A phenylalanine on a strand, right after an aspartate and a glutamate, is the landmark of this site on the bacterial molybdopterin synthase sulfur carrier subunit. It offers a flat, greasy ring beside a patch of negative charge. The designs set against it here are variants of a helical minibinder of 92 residues. All structures are computed, and every effect on binding is an estimate from those models rather than a measurement.

Target sequence: MNSKRIHIQYYAFFRELCGRSEEILETSAQSPSEIFKQFQRRYPSSLSQQDIKVAVNDEFVSWSTVLQDGDSVAFIPPVAGG

Starting binder: SERKEVEVYKEIASLTPEELKEEILKLAKEDPETAAYALILASMGEYNWEIYDEEYLSFLLEKYVPRVLPEASEEDREKVKEALRKVVKELQ

This is the structural model for those sequences.
């Protein structure tokens, strides 16, 4: 089985964009980058990966990080402020 | 570490810009390290925040802190700046 279960947490802009705070995704994606591209196809926005941090299991990681079954992924958009 | 940064994000993610400014001002007095993490996250839309280098630190210290904390005492701003130097170095 190439599929894995990934828990996605949505904060701020992304929570508003997709209308939910979390999701469990069954996916063959190997990296956060692949998941984010799938997300962007469902919910188009102007934010790119350069504007966003990604966290896996509560640690900021590279967009090319290899995901494991059961990993928790969060896309961290710019917060309000500045 | 990066786990602390994510924890701070979770605390501030739903704040409005005004609430965020007020929270950072309060943290400057009570917990400058957390204020530093919050400032880093708040600057995300203005700088390439994947790179924690000396230019980013200079931006935070010279431009960003004075703009976000104009009402903080000089003592509180200096505590936050010292915390930023430490935190940015740890994130490198």
């Amino acid at each position: 089985m190439n599929s894995k279960r990934i828990h996605i947490q949505y904060y701020a802009f992304f929570r508003e964009l997709c209308g939910r705070s979390e999701e469990i995704l069954e996916t063959s994606a190997q990296s956060p980058s692949e998941i984010f591209k799938q997300f962007q196809r469902r919910y188009p926005s102007s934010l790119s990966q350069q504007d966003i941090k990604v966290a896996v299991n509560d640690e900021f990681v590279s967009w090319s990080t290899v995901l494991q079954d059961g990993d928790s992924v969060a896309f961290i958009p710019p917060v309000a402020g500045g | 570490s990066e786990r602390k940064e994510v924890e701070v994000y979770k605390e501030i993610a739903s704040l409005t810009p005004e609430e965020l400014k007020e929270e950072i001002l309060k943290l400057a007095k009570e917990d400058p390290e957390t204020a530093a993490y919050a400032l880093i996250l708040a600057s995300m839309g203005e700088y390439n925040w994947e790179i924690y280098d000396e230019e980013y630190l200079s931006f935070l210290l010279e431009k960003y802190v004075p703009r976000v904390l104009p009402e903080a005492s000089e003592e509180d701003r200096e505590k936050v700046k010292e915390a930023l130097r430490k935190v940015v170095k740890e994130l490198q």

At the start, the binder's helix 1 lies across target Y11, D58, E59, F60, I76 and V79. Helices 2 and 3 reach target A80 and P78, and the loop after helix 3 meets target D51 to K53. Each step is compared with the reference, the best design so far, which is initially the starting binder.

Q: What does E46D do in the binder's helix 3?

A: It is predicted to be tolerated. E46 only grazes target G82, and the shorter aspartate keeps the charge with no steady contact, so little seems to be at stake. Binder E2 also slips off target F60. The reference is unchanged.

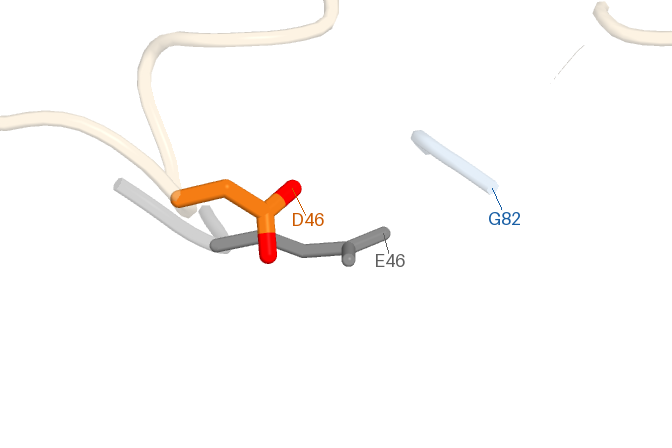
E46D is shown near target G82, with the old side chain in gray, the new one in orange and the target in blue. Here and below, any dashes link polar atoms that lie close in one sampled model; only those that persist from model to model count as bonds in the text.

Q: How does K10I, in helix 1, fare?

A: Predicted affinity decreases, and the mutation is dropped. K10 rests against target Y11 and forms a salt bridge with target D58, whereas the variant cannot be placed reliably on the target. Isoleucine is uncharged and branched close to the backbone, so it may suit this acidic edge less well than a long, flexible lysine.

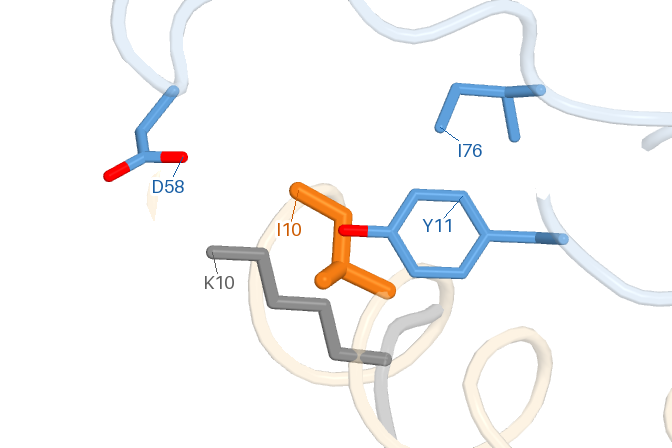
K10I is shown with target Y11, D58 and I76.

Q: What follows from W49G, in the loop after helix 3?

A: It is expected to reduce affinity and is not kept. W49 lies against target D51, I52 and K53 and hydrogen-bonds to the D51 backbone. With glycine, no dependable binding arrangement emerges. Glycine both removes the side chain and frees the backbone, so a looser loop is one possible cause.

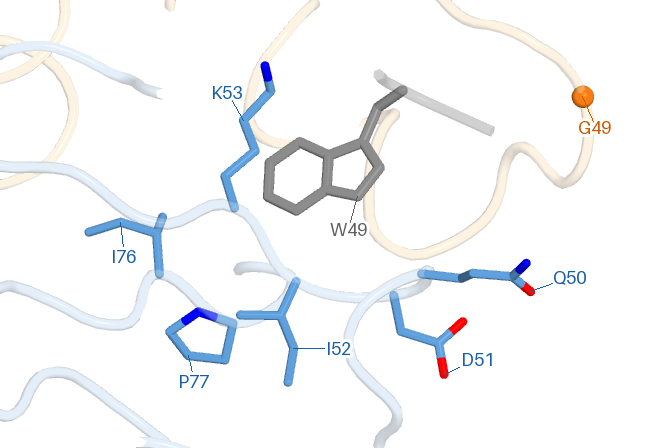
W49G, laid onto the earlier design's pose, is shown with target D51, I52 and K53.

Q: And E50T, in the same loop?

A: Predicted affinity stays about level, and the reference stands. E50 brushes target I52, while threonine makes no lasting contact. The glutamate's charge and reach appear to add little.

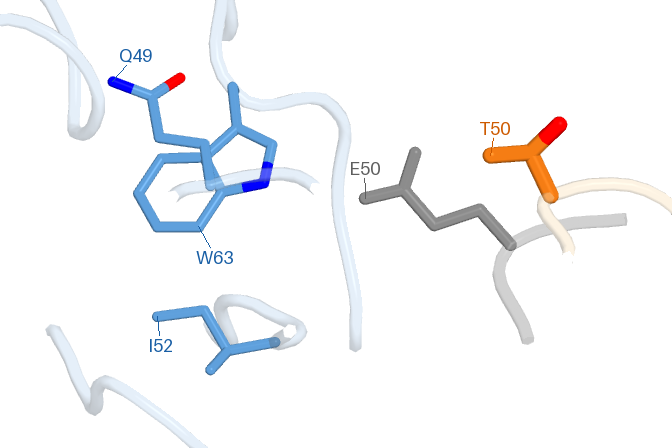
E50T is shown with target Q49, I52 and W63.

Q: What happens when Y9L in helix 1 is paired with M44Y in helix 3?

A: The pair is predicted to be damaging and is discarded. In the reference, Y9 sits against target Y11, I76 and V79, and M44 against target P78. The variant's placement is uncertain. Losing a ring at position 9 could leave a gap, and adding one at 44 could crowd the proline, but this step cannot separate the effects.

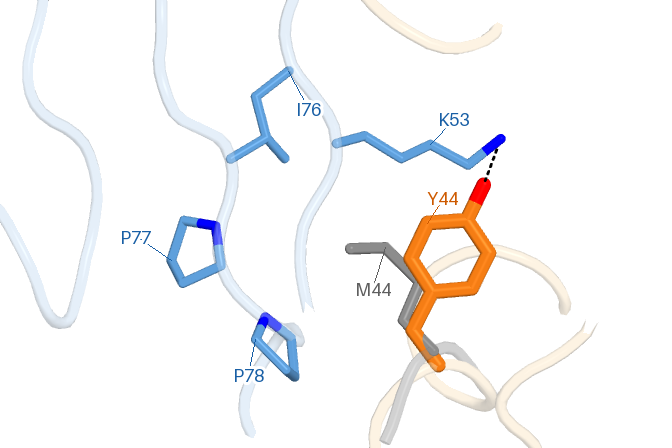
M44Y is shown with target K53, I76, P77 and P78.

Q: What comes of A13G with S14Q, where helix 1 runs into a loop?

A: Little change in affinity is expected, and neither is carried forward. A13 leans on target Y11, whereas glycine only skims target A12. S14 has a faint contact with target R15, and glutamine settles against target A12 instead. Elsewhere, binder L20 and L41 gain packing on target V79 and F60, but binder Y52 loses its hydrogen bond to target K53, and binder E2 nears the like-charged target E59. Gains and losses may cancel.

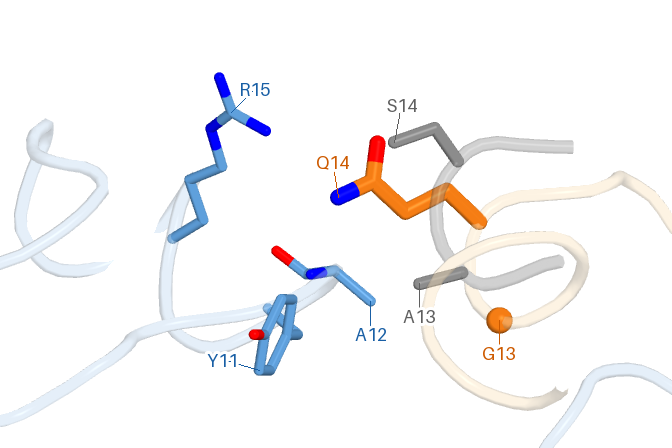
A13G and S14Q are shown with target Y11, A12 and R15.

Q: How does the design respond to G45L in helix 3?

A: Predicted affinity decreases, so glycine stays. G45 lightly touches target P78, and the leucine variant yields no trustworthy complex. There may be no room for a large side chain where this helix passes the target.

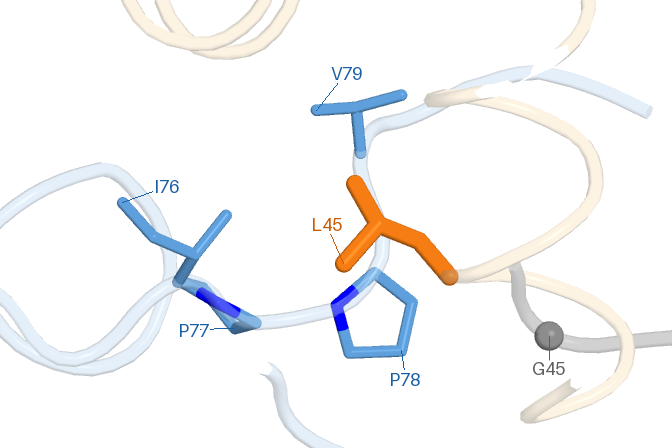
G45L, laid onto the earlier design's pose, is shown with target I76, P77, P78 and V79.

Q: What about E2I together with Y9V, both in helix 1?

A: This step is expected to reduce affinity, and the reference holds. E2 lies on target F60 and Y9 on target Y11, I76 and V79, but the variant's contacts cannot be read with confidence. Valine covers less surface than tyrosine and favors helices less, which is a plausible cost, though E2I may contribute too.

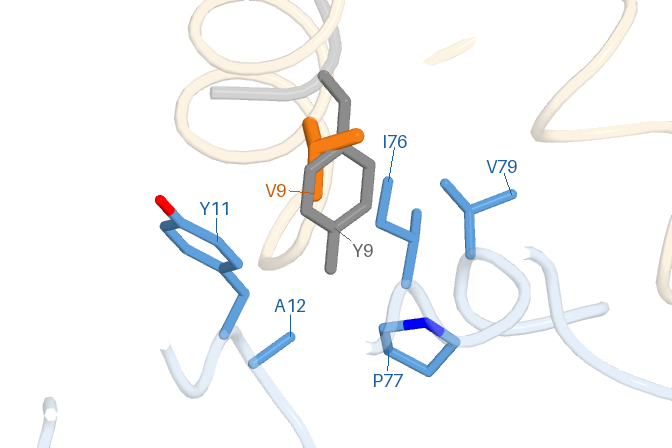
Y9V is shown with target Y11, I76 and V79.

Q: What is the effect of E50W in the loop with R67D in helix 4?

A: The pair is predicted to be tolerated, without displacing the reference. Tryptophan trades a glancing contact with target I52 for packing on target Q50, a polar partner that probably offers little hydrophobic reward. Binder position 67 makes no steady target contact with either charge.

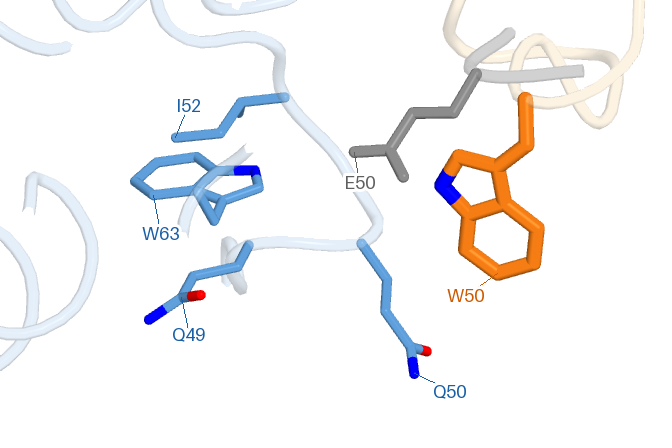
E50W is shown with target Q49, Q50, I52 and W63.

Q: What does V8L do in helix 1?

A: It is predicted to be damaging and is left behind. V8 has no steady contact with the target, yet the leucine variant has no well-defined placement. The contacts do not explain this result.

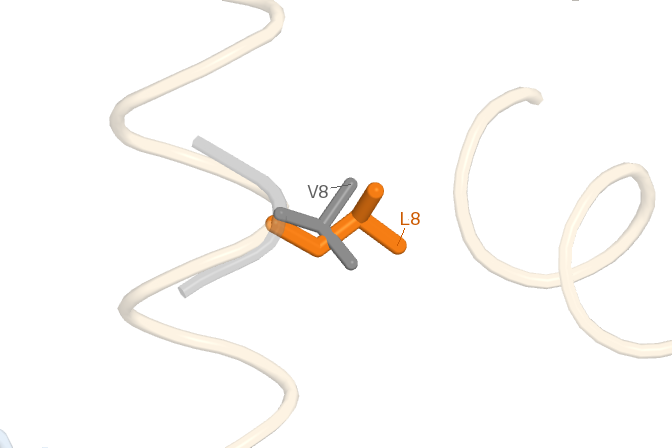
V8L is shown with no target residue close enough to be drawn.

Q: How does the loop mutation E50Q compare?

A: Predicted affinity is about the same, and the reference remains. Glutamine skims target Q49 and Q50 as well as I52, which the glutamate already grazes. Together with the threonine and tryptophan variants, this suggests that binder position 50 is a permissive spot on the rim.

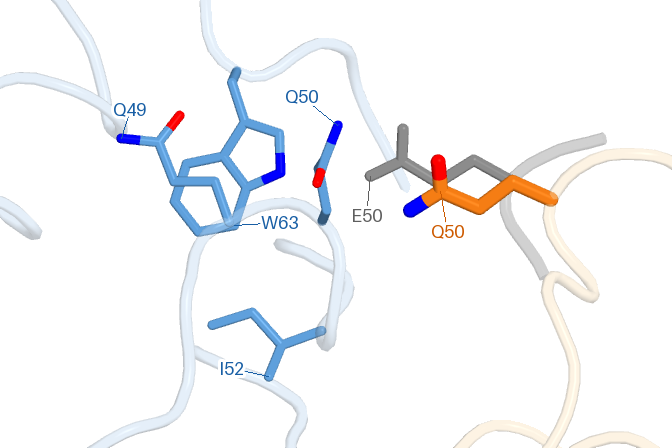
E50Q is shown with target Q49, Q50, I52 and W63.

Q: What happens with Y9E in helix 1 and Y52D in the loop after helix 3?

A: Predicted affinity decreases, and both tyrosines stay. Y9 covers target Y11, I76 and V79, and Y52 hydrogen-bonds to target K53. The variant finds no convincing fit. Burying a carboxylate against nonpolar residues is generally costly, which makes Y9E a suspect, but its share cannot be told from that of Y52D.

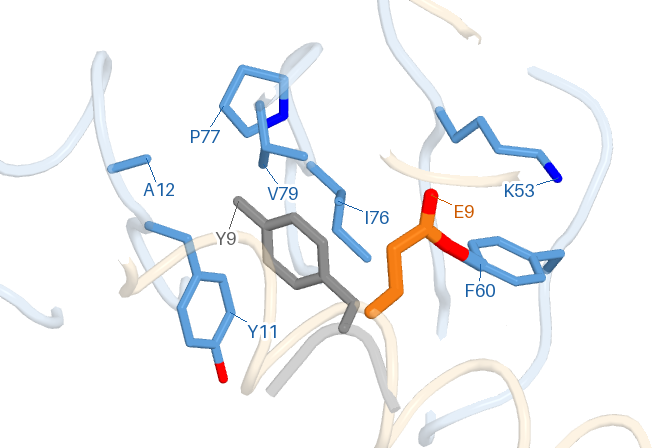
Y9E is shown with target Y11, I76 and V79.

Q: And L41W in helix 3, combined with W49Y in the loop?

A: The combination is expected to reduce affinity and is set aside. L41 just reaches target V79, while W49 spans target D51 to K53. The modelled variant is too uncertain to show new contacts. Extra bulk at 41, a changed fit at 49, or both could be responsible.

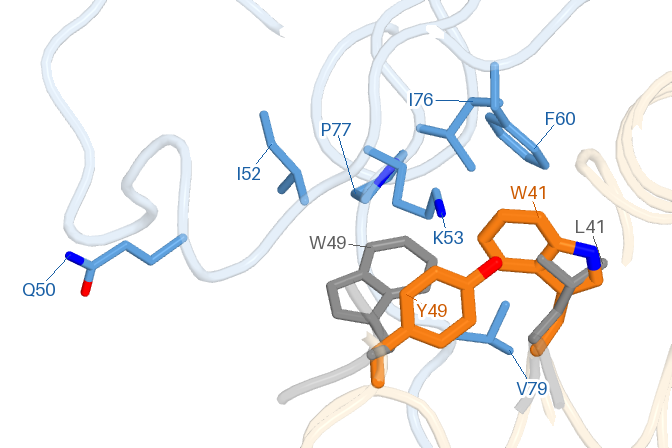
L41W and W49Y are shown with target I52, K53, F60 and V79.

Q: What comes of E5M with V6F in helix 1?

A: Predicted affinity increases, and this variant becomes the reference. M5 lies on target F60 as the glutamate does, but without a charge. Where V6 meets target D58, E59 and F60, F6 keeps D58 and F60 and extends to target Y11, A55, A74 and I76. Binder L41 also gains target F60. Fuller burial of this nonpolar surface probably explains the gain, though neither mutation is tested alone. It comes despite binder K10 losing its salt bridge to target D58 and binder A13 leaving target Y11, so that bridge appears dispensable here.

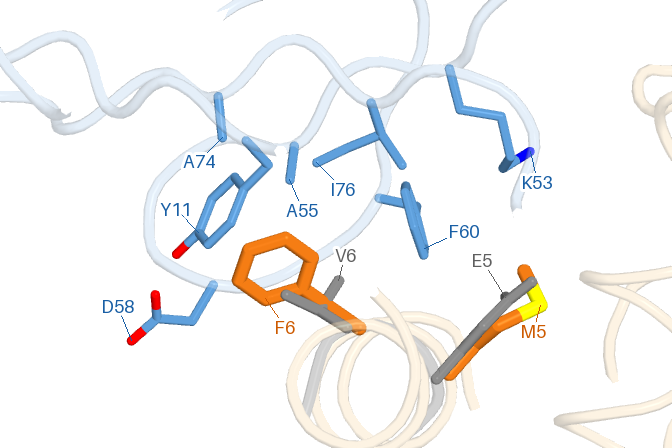
E5M and V6F are shown with target Y11, A55, F60, A74 and I76.

Q: How does the loop mutation W49L fare?

A: It is predicted to be tolerated but is not adopted. In this reference, W49 simply rests on target K53. Leucine keeps that packing and adds a backbone hydrogen bond to the same lysine, which suggests that the large ring is unnecessary in this background.

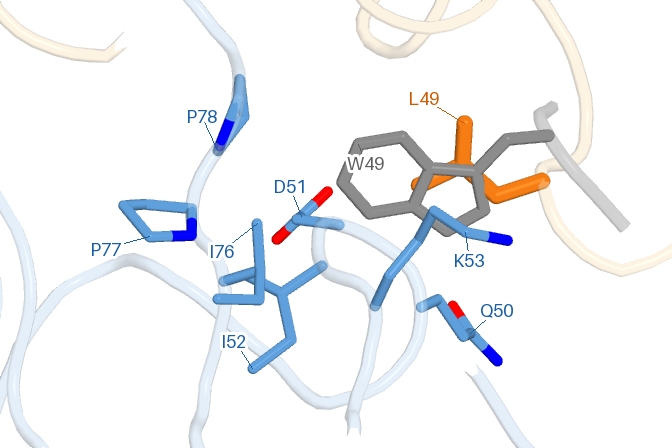
W49L is shown with target D51, I52 and K53.

Q: What about F6M in helix 1 with P17V in helix 2?

A: Affinity is expected to hold steady, and the reference keeps F6 and P17. Methionine retains target Y11, D58, F60 and I76 but gives up A55 and A74, while valine sits on target A80 as proline does. Binder K10 regains its salt bridge to target D58, and binder W49 gains a backbone hydrogen bond to target K53. These may offset the smaller footprint at position 6.

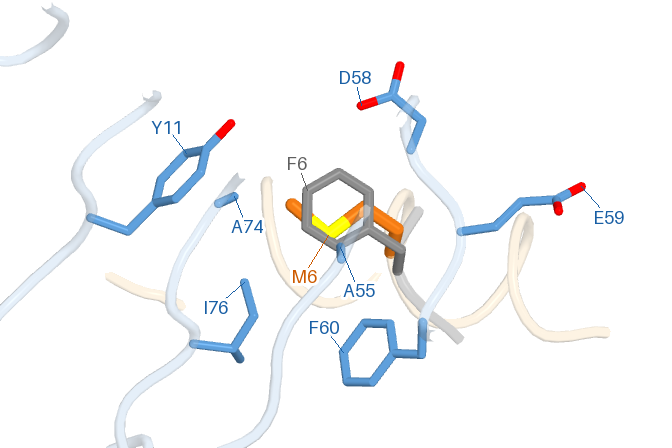
F6M is shown with target Y11, A55, D58, F60, A74 and I76.

Q: What does E2H do at the beginning of helix 1?

A: It is predicted to be advantageous and joins the reference. Like the glutamate, histidine lies against target E59 and F60, but its backbone now also hydrogen-bonds to the backbone of F60. Removing a negative charge beside target E59 may let the chains settle closer together.

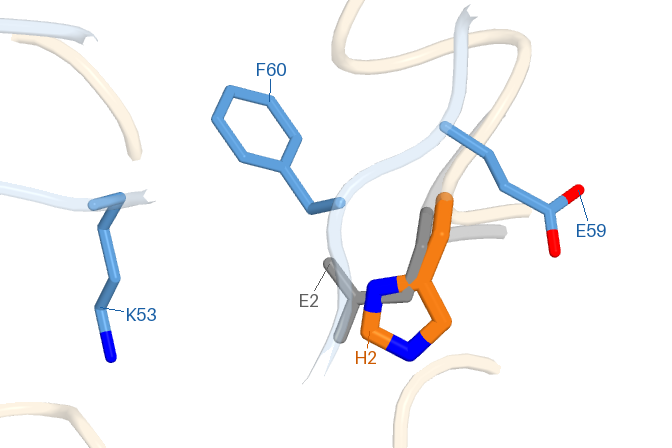
E2H is shown with target K53, E59 and F60.

Q: What follows from Y9F in helix 1 with S14D in the adjoining loop?

A: The pair is expected to enhance affinity, and both are carried forward. F9 keeps the tyrosine's contacts with target Y11, I76 and V79 and adds P77. S14 has no steady partner, whereas D14 forms a salt bridge with target R15. Binder L20 also comes to rest on target A80. A ring without a hydroxyl may suit the nonpolar patch, and the charge pair may secure its edge, but the credit cannot be divided.

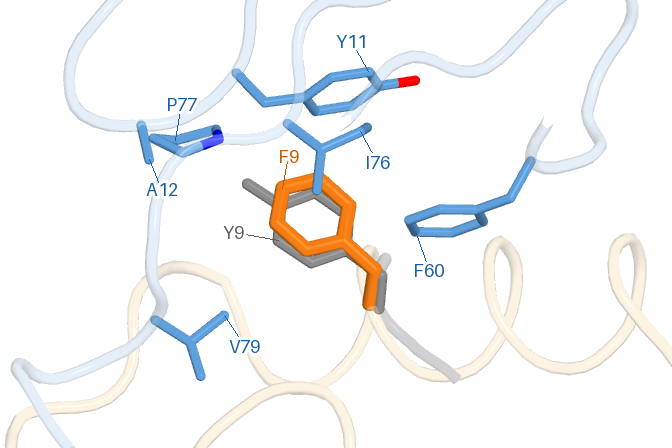
Y9F is shown with target Y11, I76, P77 and V79.

Q: How does the design respond to W49P in the loop after helix 3?

A: Predicted affinity increases, and proline enters the reference. Both residues make a backbone hydrogen bond to target K53, so the contacts alone do not explain the gain. Proline restricts the backbone and may hold the loop in a useful shape. That would fit leucine being tolerated and flexible glycine faring poorly, although those steps use different references.

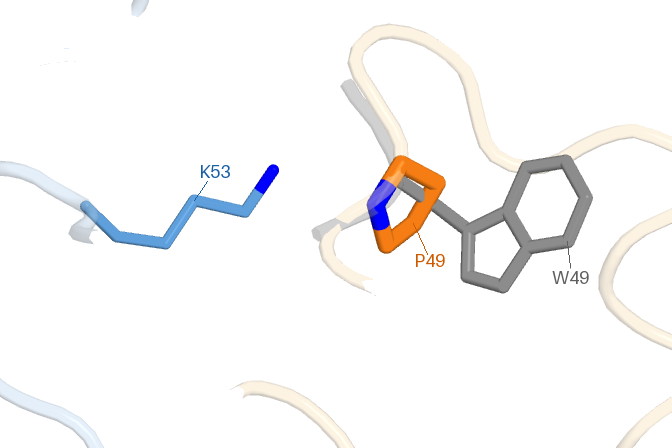
W49P is shown with target K53.

The best design overall carries E2H, E5M, V6F, Y9F, S14D and W49P. It is predicted to bind far better than the start, and its interface is modelled with confidence.

Final binder: SHRKMFEVFKEIADLTPEELKEEILKLAKEDPETAAYALILASMGEYNPEIYDEEYLSFLLEKYVPRVLPEASEEDREKVKEALRKVVKELQ

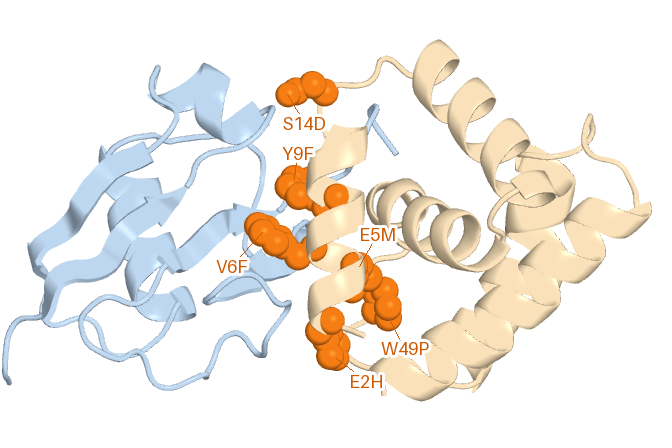
The whole final complex is shown with the target in pale blue, the binder in pale orange and the side chains that differ from the start as orange spheres.

Against this target, the predictions favor a helix with a broad nonpolar face. Binder position 6 suits a large hydrophobic side chain against target Y11, F60 and I76: phenylalanine, with methionine tolerated in a paired step. Position 9 suits an aromatic ring against target Y11, I76, P77 and V79. Binder M5 and L41 add cover on target F60, while binder I12, P17 and L20 cover target V79 and A80.

Around that core, the favored design complements the target's charges. Histidine is preferred to glutamate at binder position 2, binder R3 pairs with target E59, and binder D14 pairs with target R15. Lysine is preferred to isoleucine at binder position 10. At target K53, the predictions favor proline at binder position 49, bonding through its backbone. Beside it, binder M44 lies against target I52 and K53, and binder N48 hydrogen-bonds to target K53 and the backbone of target Q50 and I52. Binder positions 46, 50 and 67 accept the changes tried without evident benefit.

The predictions argue against glycine at binder position 49 and leucine at 45 or 8. They also caution against a smaller aliphatic or acidic residue at position 9, and against L41W combined with W49Y, though that evidence comes only from paired mutations.